Q: What surface of the target, nucleoside-diphosphate kinase, does this 88-residue minibinder cover?

Target: MALQQTLVLIKPDGVARGLTGEITKRFERIGLKIVALKLVRVNMDHAKQHYTEDITERHGEKVRDNLLNFITEGPVVAMILEGVDAIANVRKIVGSTESKSASPGTIRGDFSHVSYSHADEKEIPVKNVIHASADETDAKNETALWFSIDEICDYKRTDECHVF

Starting binder: SARRRREVRRAQINFDIYVEPYLEALDRGEDPAEVGEAIVKRLSPETVELAERFREAMRDGDEDAQREIFDALRDAVREDQRAARRRQ

Predicted structure:
């Protein structure tokens, strides 16, 4: 088990629905440490660095265009979470990418009901509230994309001896 | 101590994100500005020297050196990035 940092984005639907506080609490209550946090509106060039051309290759250009338009539709909350095995633990809390398949008690399972088939039928993005880095490579690349080094904060939580 | 080891690990994580791709490009004889994974595009020679010292401390397993060097390295990277933005 190793100390890791991972990226979370609360997507424009989660922000617009006022879910930021509830989502953030779910991470902190299990002892994950917030080491960066900001509310930002990103432009298309930034969005294209997050949703790269490999999405076009895997899922088609229309899927990528929908994702790009969605993430730029309104502000997102970006955060870096630090903890032991943070990447896997954050993904467990977030739940399955398809919210219909996500278990109750996960963020996606509790706050969204939209399926891939519904989104594809309407030609709209899957509005599933939250993004979490998939693995260590993605966490490093996405942290660098969304945060500069001076936005990463070093501080002590009073409970670190109990949770790390 | 566990606290000290976590500080070292955190330094290693941030080095791997912001600095190592730059050094790896230099090791390959490439211009870091032309390498997509190198988010930090300009480091001064002094910052590169600190970065190489940090890399050596990692190879040597010298945790005290890693902590000490990283504080200076973080500040140097920050200043280099700020200077680069001013120049555009």
């Amino acid at each position: 088990m190793a100390l890791q940092q991972t990226l979370v984005l609360i997507k424009p639907d989660g922000v617009a629905r006022g879910l930021t506080g509830e989502i953030t609490k779910r991470f902190e209550r299990i002892g994950l440490k917030i080491v960066a946090l900001k509310l930002v509106r990103v432009n298309m060039d930034h969005a294209k660095q997050h949703y790269t051309e490999d999405i076009t290759e895997r899922h088609g250009e229309k899927v990528r265009d929908n994702l790009l338009n969605f993430i730029t539709e309104g502000p997102v909350v970006a955060m870096i979470l630090e903890g032991v095995d943070a990447i896997a633990n954050v993904r467990k809390i977030v739940g399955s990418t398809e919210s219909k398949s996500a278990s109750p008690g996960t963020i996606r399972g509790d706050f969204s009901h939209v399926s891939y088939s519904h989104a594809d039928e309407k030609e709209i993005p899957v509005k599933n509230v939250i993004h979490a880095s998939a693995d260590e490579t993605d966490a490093k690349n996405e942290t660098a994309l969304w945060f500069s080094i001076d936005e990463i904060c070093d501080y002590k939580r009073t409970d670190e001896c109990h949770v790390f | 101590s566990a606290r000290r080891r976590r500080e070292v690990r955190r330094a290693q994580i941030n080095f791997d994100i912001y600095v190592e791709p730059y050094l790896e490009a230099l090791d390959r004889g490439e211009d870091p500005a032309e390498v997509g994974e190198a988010i930090v595009k300009r480091l001064s020679p002094e910052t590169v020297e600190l970065a190489e010292r940090f890399r050596e401390a990692m190879r040597d397993g010298d945790e005290d050196a890693q902590r000490e060097i990283f504080d200076a390295l973080r500040d140097a990277v920050r200043e280099d990035q700020r200077a680069a933005r001013r120049r555009q």

A: Its first helix lies across target strand residues L3 to Q5 and the stretch from K140 to I149, while its third helix meets target I149 and D150. All structures and outcomes here are computed predictions, not measurements.

Q: Is changing the binder by I13N/R74L an upgrade for binding?

A: No, it's predicted to be a large downgrade, with no reliable pose. Binder I13 rests against target L3, Q4 and Q5, and R74 against target I149. Polar asparagine may fit poorly, but either change could be responsible.

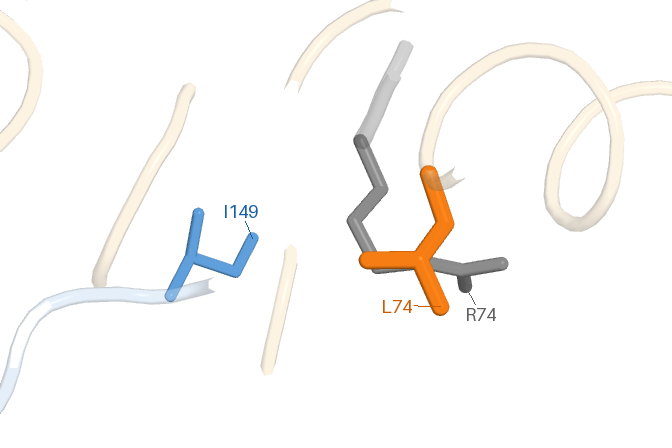
R74L beside target I149, with old side chains gray, new ones orange and target residues blue. Each close-up shows one of several predicted models, with close polar atoms joined by dashes; some don't hold up in repeat predictions, and the text doesn't count them.

Q: Does R6D/E7D/I13R/R67D reduce affinity?

A: Yes, predicted affinity falls sharply, and the binder's placement becomes uncertain. R6 forms a salt bridge with target E160, which aspartate would probably repel, and I13R puts charge into a packing position.

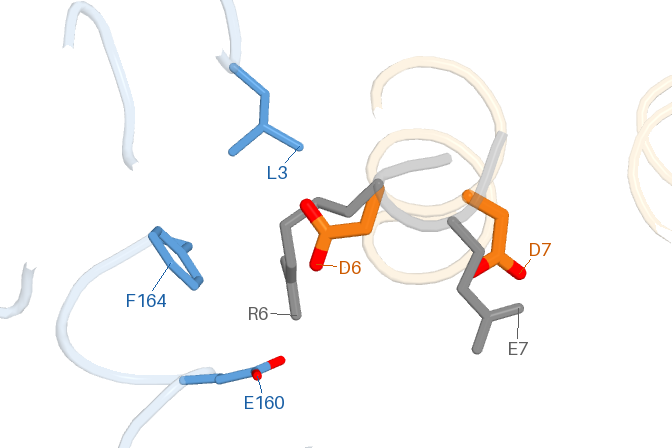
R6D/E7D overlaid on the starting pose, near target L3, E160 and F164.

Q: Is the A33G/E37K/I39M/R78A variant worse at binding?

A: No, it is predicted to be far better and becomes the current lead. K37 gains contact with target N141, A78 keeps contact with target D150, and binder Q81 now meets target S148. M39 only grazes target A144, and G33 has no steady partner. Trimming R78 may let the third helix settle, though no change is isolated.

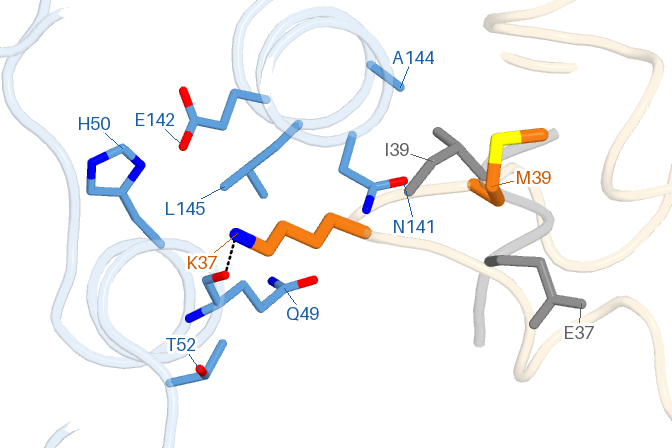
I39M and E37K near target N141, A144 and L145.

Q: Is I13Y/G36F/A78G/Q81R an upgrade over that new lead?

A: No, it's a steep predicted downgrade, without a dependable pose. Tyrosine may crowd I13's site by target L3 and Q5, glycine may loosen the helix, and Q81's hydrogen bond to the target's I149 backbone is at risk.

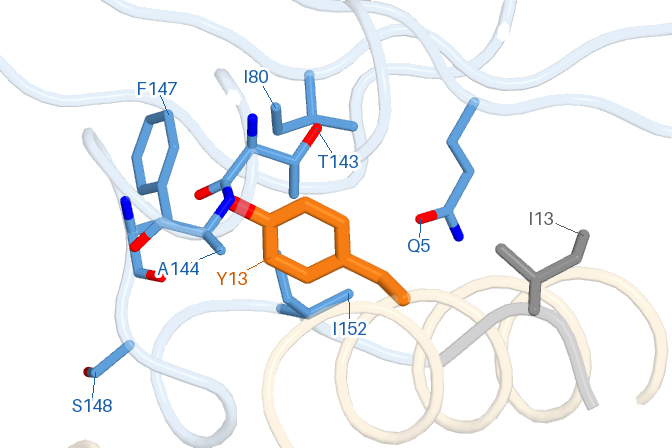
I13Y overlaid on the lead's pose, near target Q5, I80 and F147.

Q: Does D16E/R74Q/Q81E/R82H lower affinity?

A: Yes, modelled affinity decreases. E16 gains a salt bridge with target K140, and Q74 hydrogen-bonds to the target backbone at I149 and I152. However, H82 loses arginine's bridge to target D150, and E81 puts negative charge beside that aspartate, probably outweighing the gains.

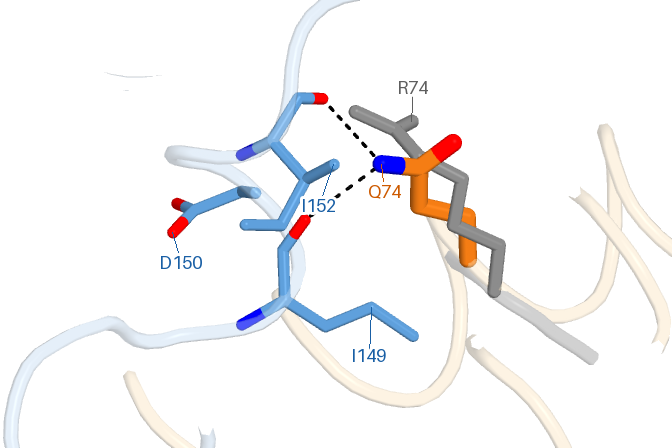
R74Q near target I149, D150 and I152.

Q: Is the R6I/V77M variant a worse binder?

A: Yes, it is predicted to be worse. Position 6 trades its salt bridge with target E160 for packing against target F164. M77 still meets target I149, but binder A78 and Q81 lose their contacts, perhaps displaced by the longer methionine.

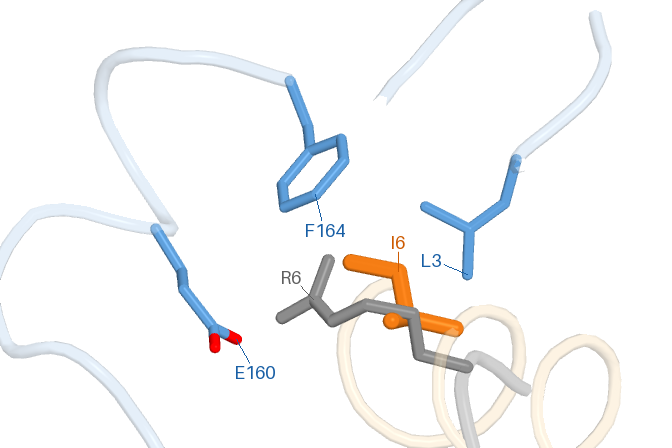
R6I near target L3, E160 and F164.

Q: Is I13Y/I17S/Y18L/A78D an upgrade?

A: No, it's a major predicted downgrade, with no trustworthy placement. Binder I17 and Y18 cover much of the target between K140 and I149. Smaller replacements probably sacrifice packing, while D78 would face the target's acidic D150.

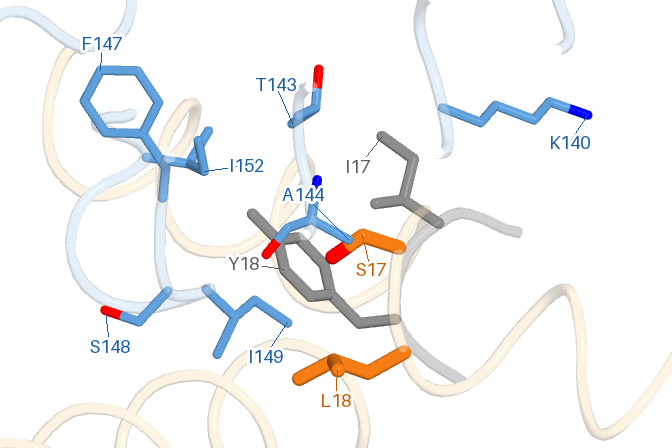
Y18L and I17S overlaid on the lead's pose, near target T143, A144 and F147.

Q: Does R10A/V77A reduce affinity?

A: Yes, computed affinity drops greatly. A10 cannot make arginine's salt bridges with target E82 and D154. A77 still touches target I149, so the missing bridges are the likelier cause, although binder K37 and Q81 also lose contacts.

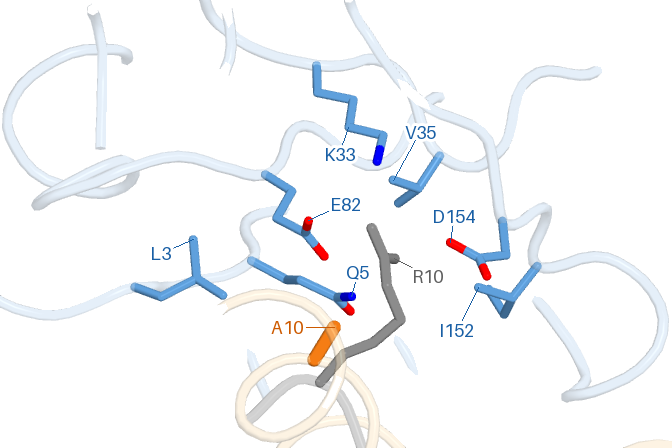
R10A near target K33, E82 and D154.

Q: Does the Y18I/V77S variant bind worse than the current lead?

A: Yes, far worse in the prediction, which finds no convincing pose. Y18 lies against target A144 and F147 to I149, and hydrogen-bonds to the F147 backbone. Isoleucine lacks its ring and hydroxyl, and serine probably covers target I149 less well than V77.

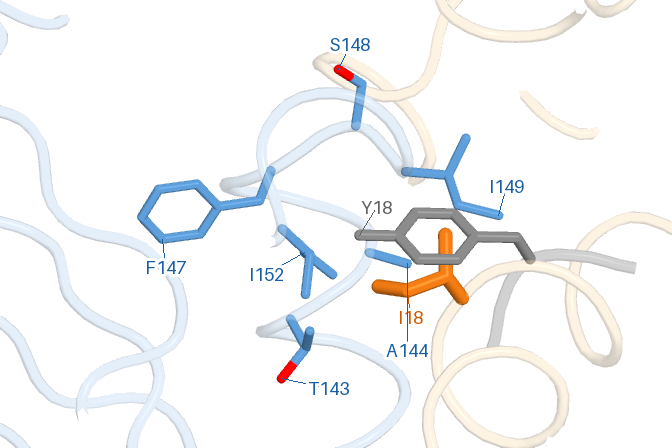
Y18I near target A144, F147 and I149.

Q: Is R6G/A78L an upgrade?

A: No, a large downgrade is predicted. G6 gives up the salt bridge to target E160. L78 still touches target D150, but its bulk may disturb its binder neighbours: R82 loses its bridge and Q81 its hydrogen bond.

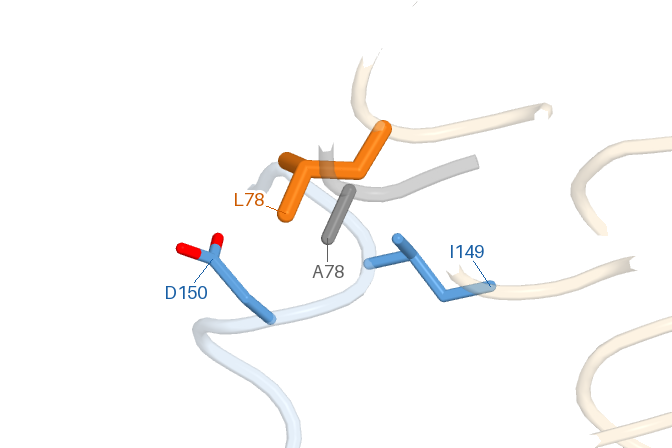
A78L beside target I149 and D150.

Q: Does I17R/E52K weaken binding?

A: Yes, affinity is expected to decrease. R17 adds hydrogen bonds to target Q5 and T143, but packing is lost between I13 and target L3, Y18 and target F147, and A78 and target D150. K52 makes no steady contact, so arginine's size is the likelier problem.

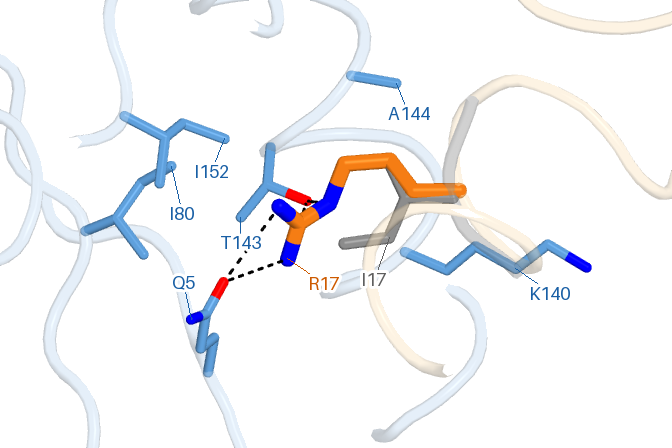
I17R near target Q5, T143 and A144.

Q: Is the R9V/K37E/A38E/R74L variant worse?

A: Yes, predicted binding is much worse, and the pose is unresolved. The changes alter R9's contact with target L3, K37's with target N141 and R74's with target I149. Adjacent glutamates may suit the binder's loop poorly, but the causes cannot be separated.

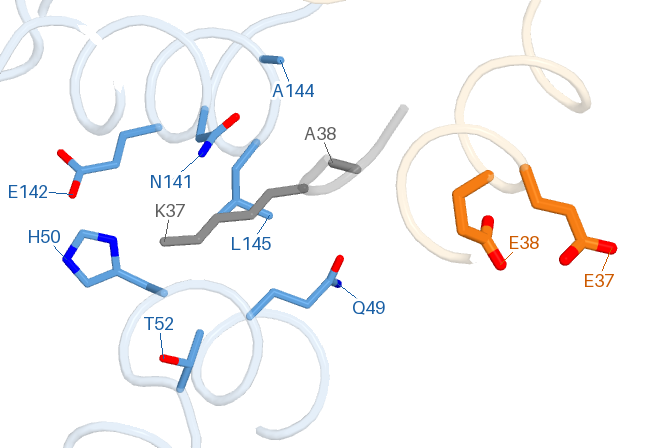
K37E/A38E overlaid on the lead's pose, near target Q49, N141 and E142.

Q: Is A38L/R85L an upgrade?

A: No, it's a predicted downgrade. A38 only brushes target Q49 and L145, whereas L38 sits against target A144. L85 loses a faint contact with target S148. These contacts don't explain the decline.

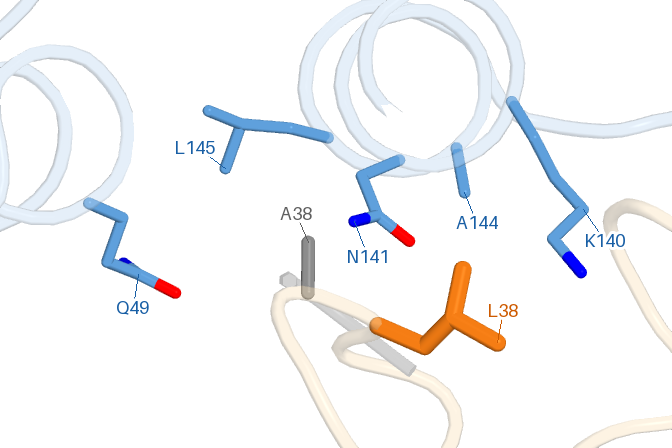
A38L near target Q49, A144 and L145.

Q: Does R9V/I17V reduce affinity?

A: No, predicted affinity seems steady, and the current lead stays. V9 still meets target L3, and V17 still meets target K140, T143 and A144. Valine apparently supplies enough nonpolar surface at both sites.

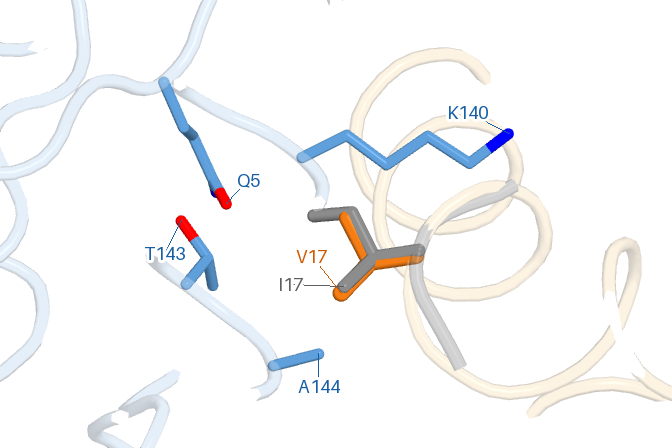
I17V near target K140, T143 and A144.

Q: Is the K37E/A78R variant worse at binding?

A: Yes, it is predicted to be far worse. E37 loses touch with target N141. R78 still meets target D150, and binder R85 gains a bridge there, but binder R74 and Q81 lose their contacts. Since this restores two starting residues, K37, A78 or both probably contribute to the earlier gain.

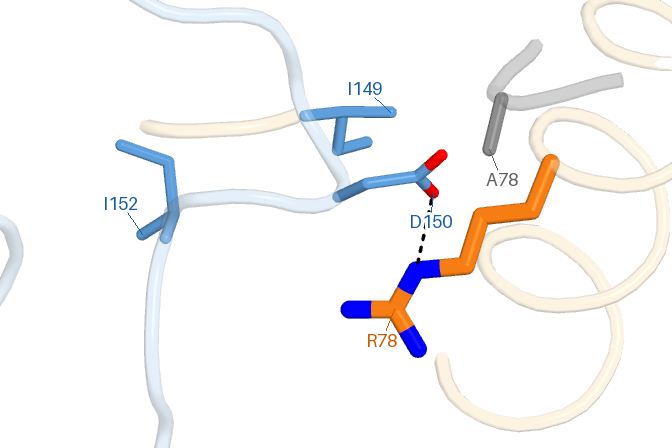
A78R near target I149, D150 and I152.

Q: Is Y18D/A78V/Q81M/R82H an upgrade?

A: No, it's a severe predicted downgrade, with no credible pose. Aspartate puts charge where Y18's ring packs, and the other changes probably weaken the third helix's hold on target S148 to D150.

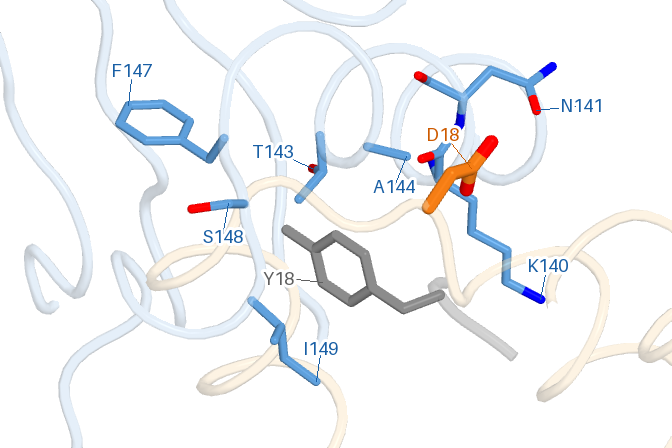
Y18D overlaid on the lead's pose, near target A144, F147 and I149.

Q: Does N14L/I17V reduce affinity?

A: No, predicted affinity increases, making this the current lead. N14 barely reaches target Q5, I149 and I152, whereas L14 nestles against the nonpolar I152. V17 keeps isoleucine's contacts, and new salt bridges join binder R3 to target E160 and binder E20 to target K140. Because I17V is about neutral alongside R9V, N14L is the likelier contributor, though it is never tested alone.

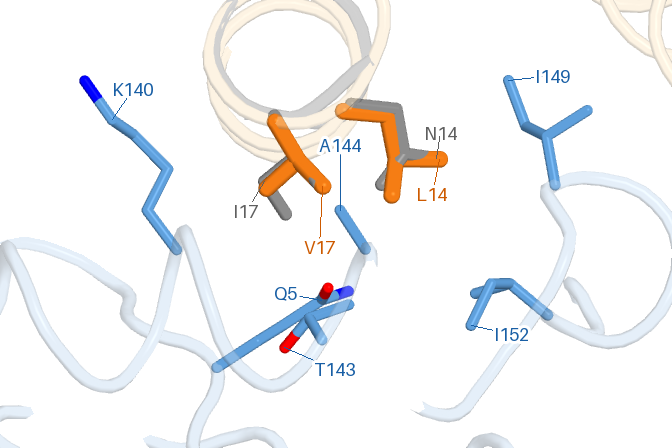
N14L/I17V near target K140, A144 and I152.

Q: Which design comes out best overall?

A: The one carrying A33G/E37K/I39M/R78A plus N14L/I17V. It is predicted to bind far better than the start, with a confidently modelled interface.

Final binder: SARRRREVRRAQILFDVYVEPYLEALDRGEDPGEVGKAMVKRLSPETVELAERFREAMRDGDEDAQREIFDALRDAVAEDQRAARRRQ

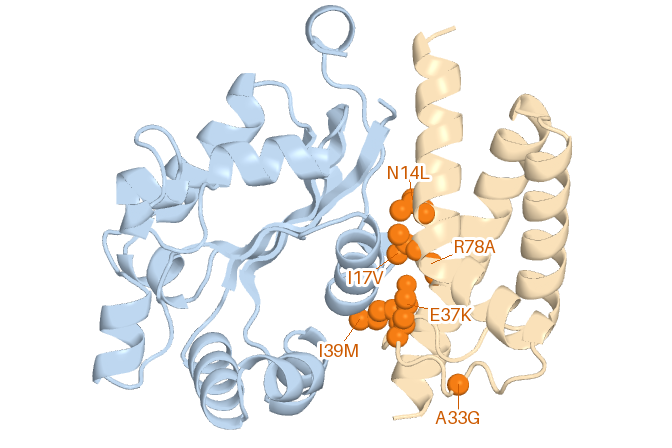
The final complex, with the target pale blue, the binder pale orange and side chains that differ from the start as orange spheres.

Q: What does this target want from a binder?

A: The predictions favor a nonpolar centre on the first helix: isoleucine at 13, leucine at 14, valine or isoleucine at 17, and tyrosine at 18 to bond with the target's F147 backbone. Around it they favor arginines facing acids: binder R6 with target E160, R10 with target E82 and D154, and R82 with target D150. They also favor binder K37 by target N141, and binder R74, compact V77, small A78 and hydrogen-bonding Q81 along target S148 to D150.

The predictions argue against polar or bulky residues at binder position 13, replacing Y18, removing those salt bridges, enlarging 78, or placing acids at 37 or 81. Since the changes come in groups, each preference is an inference.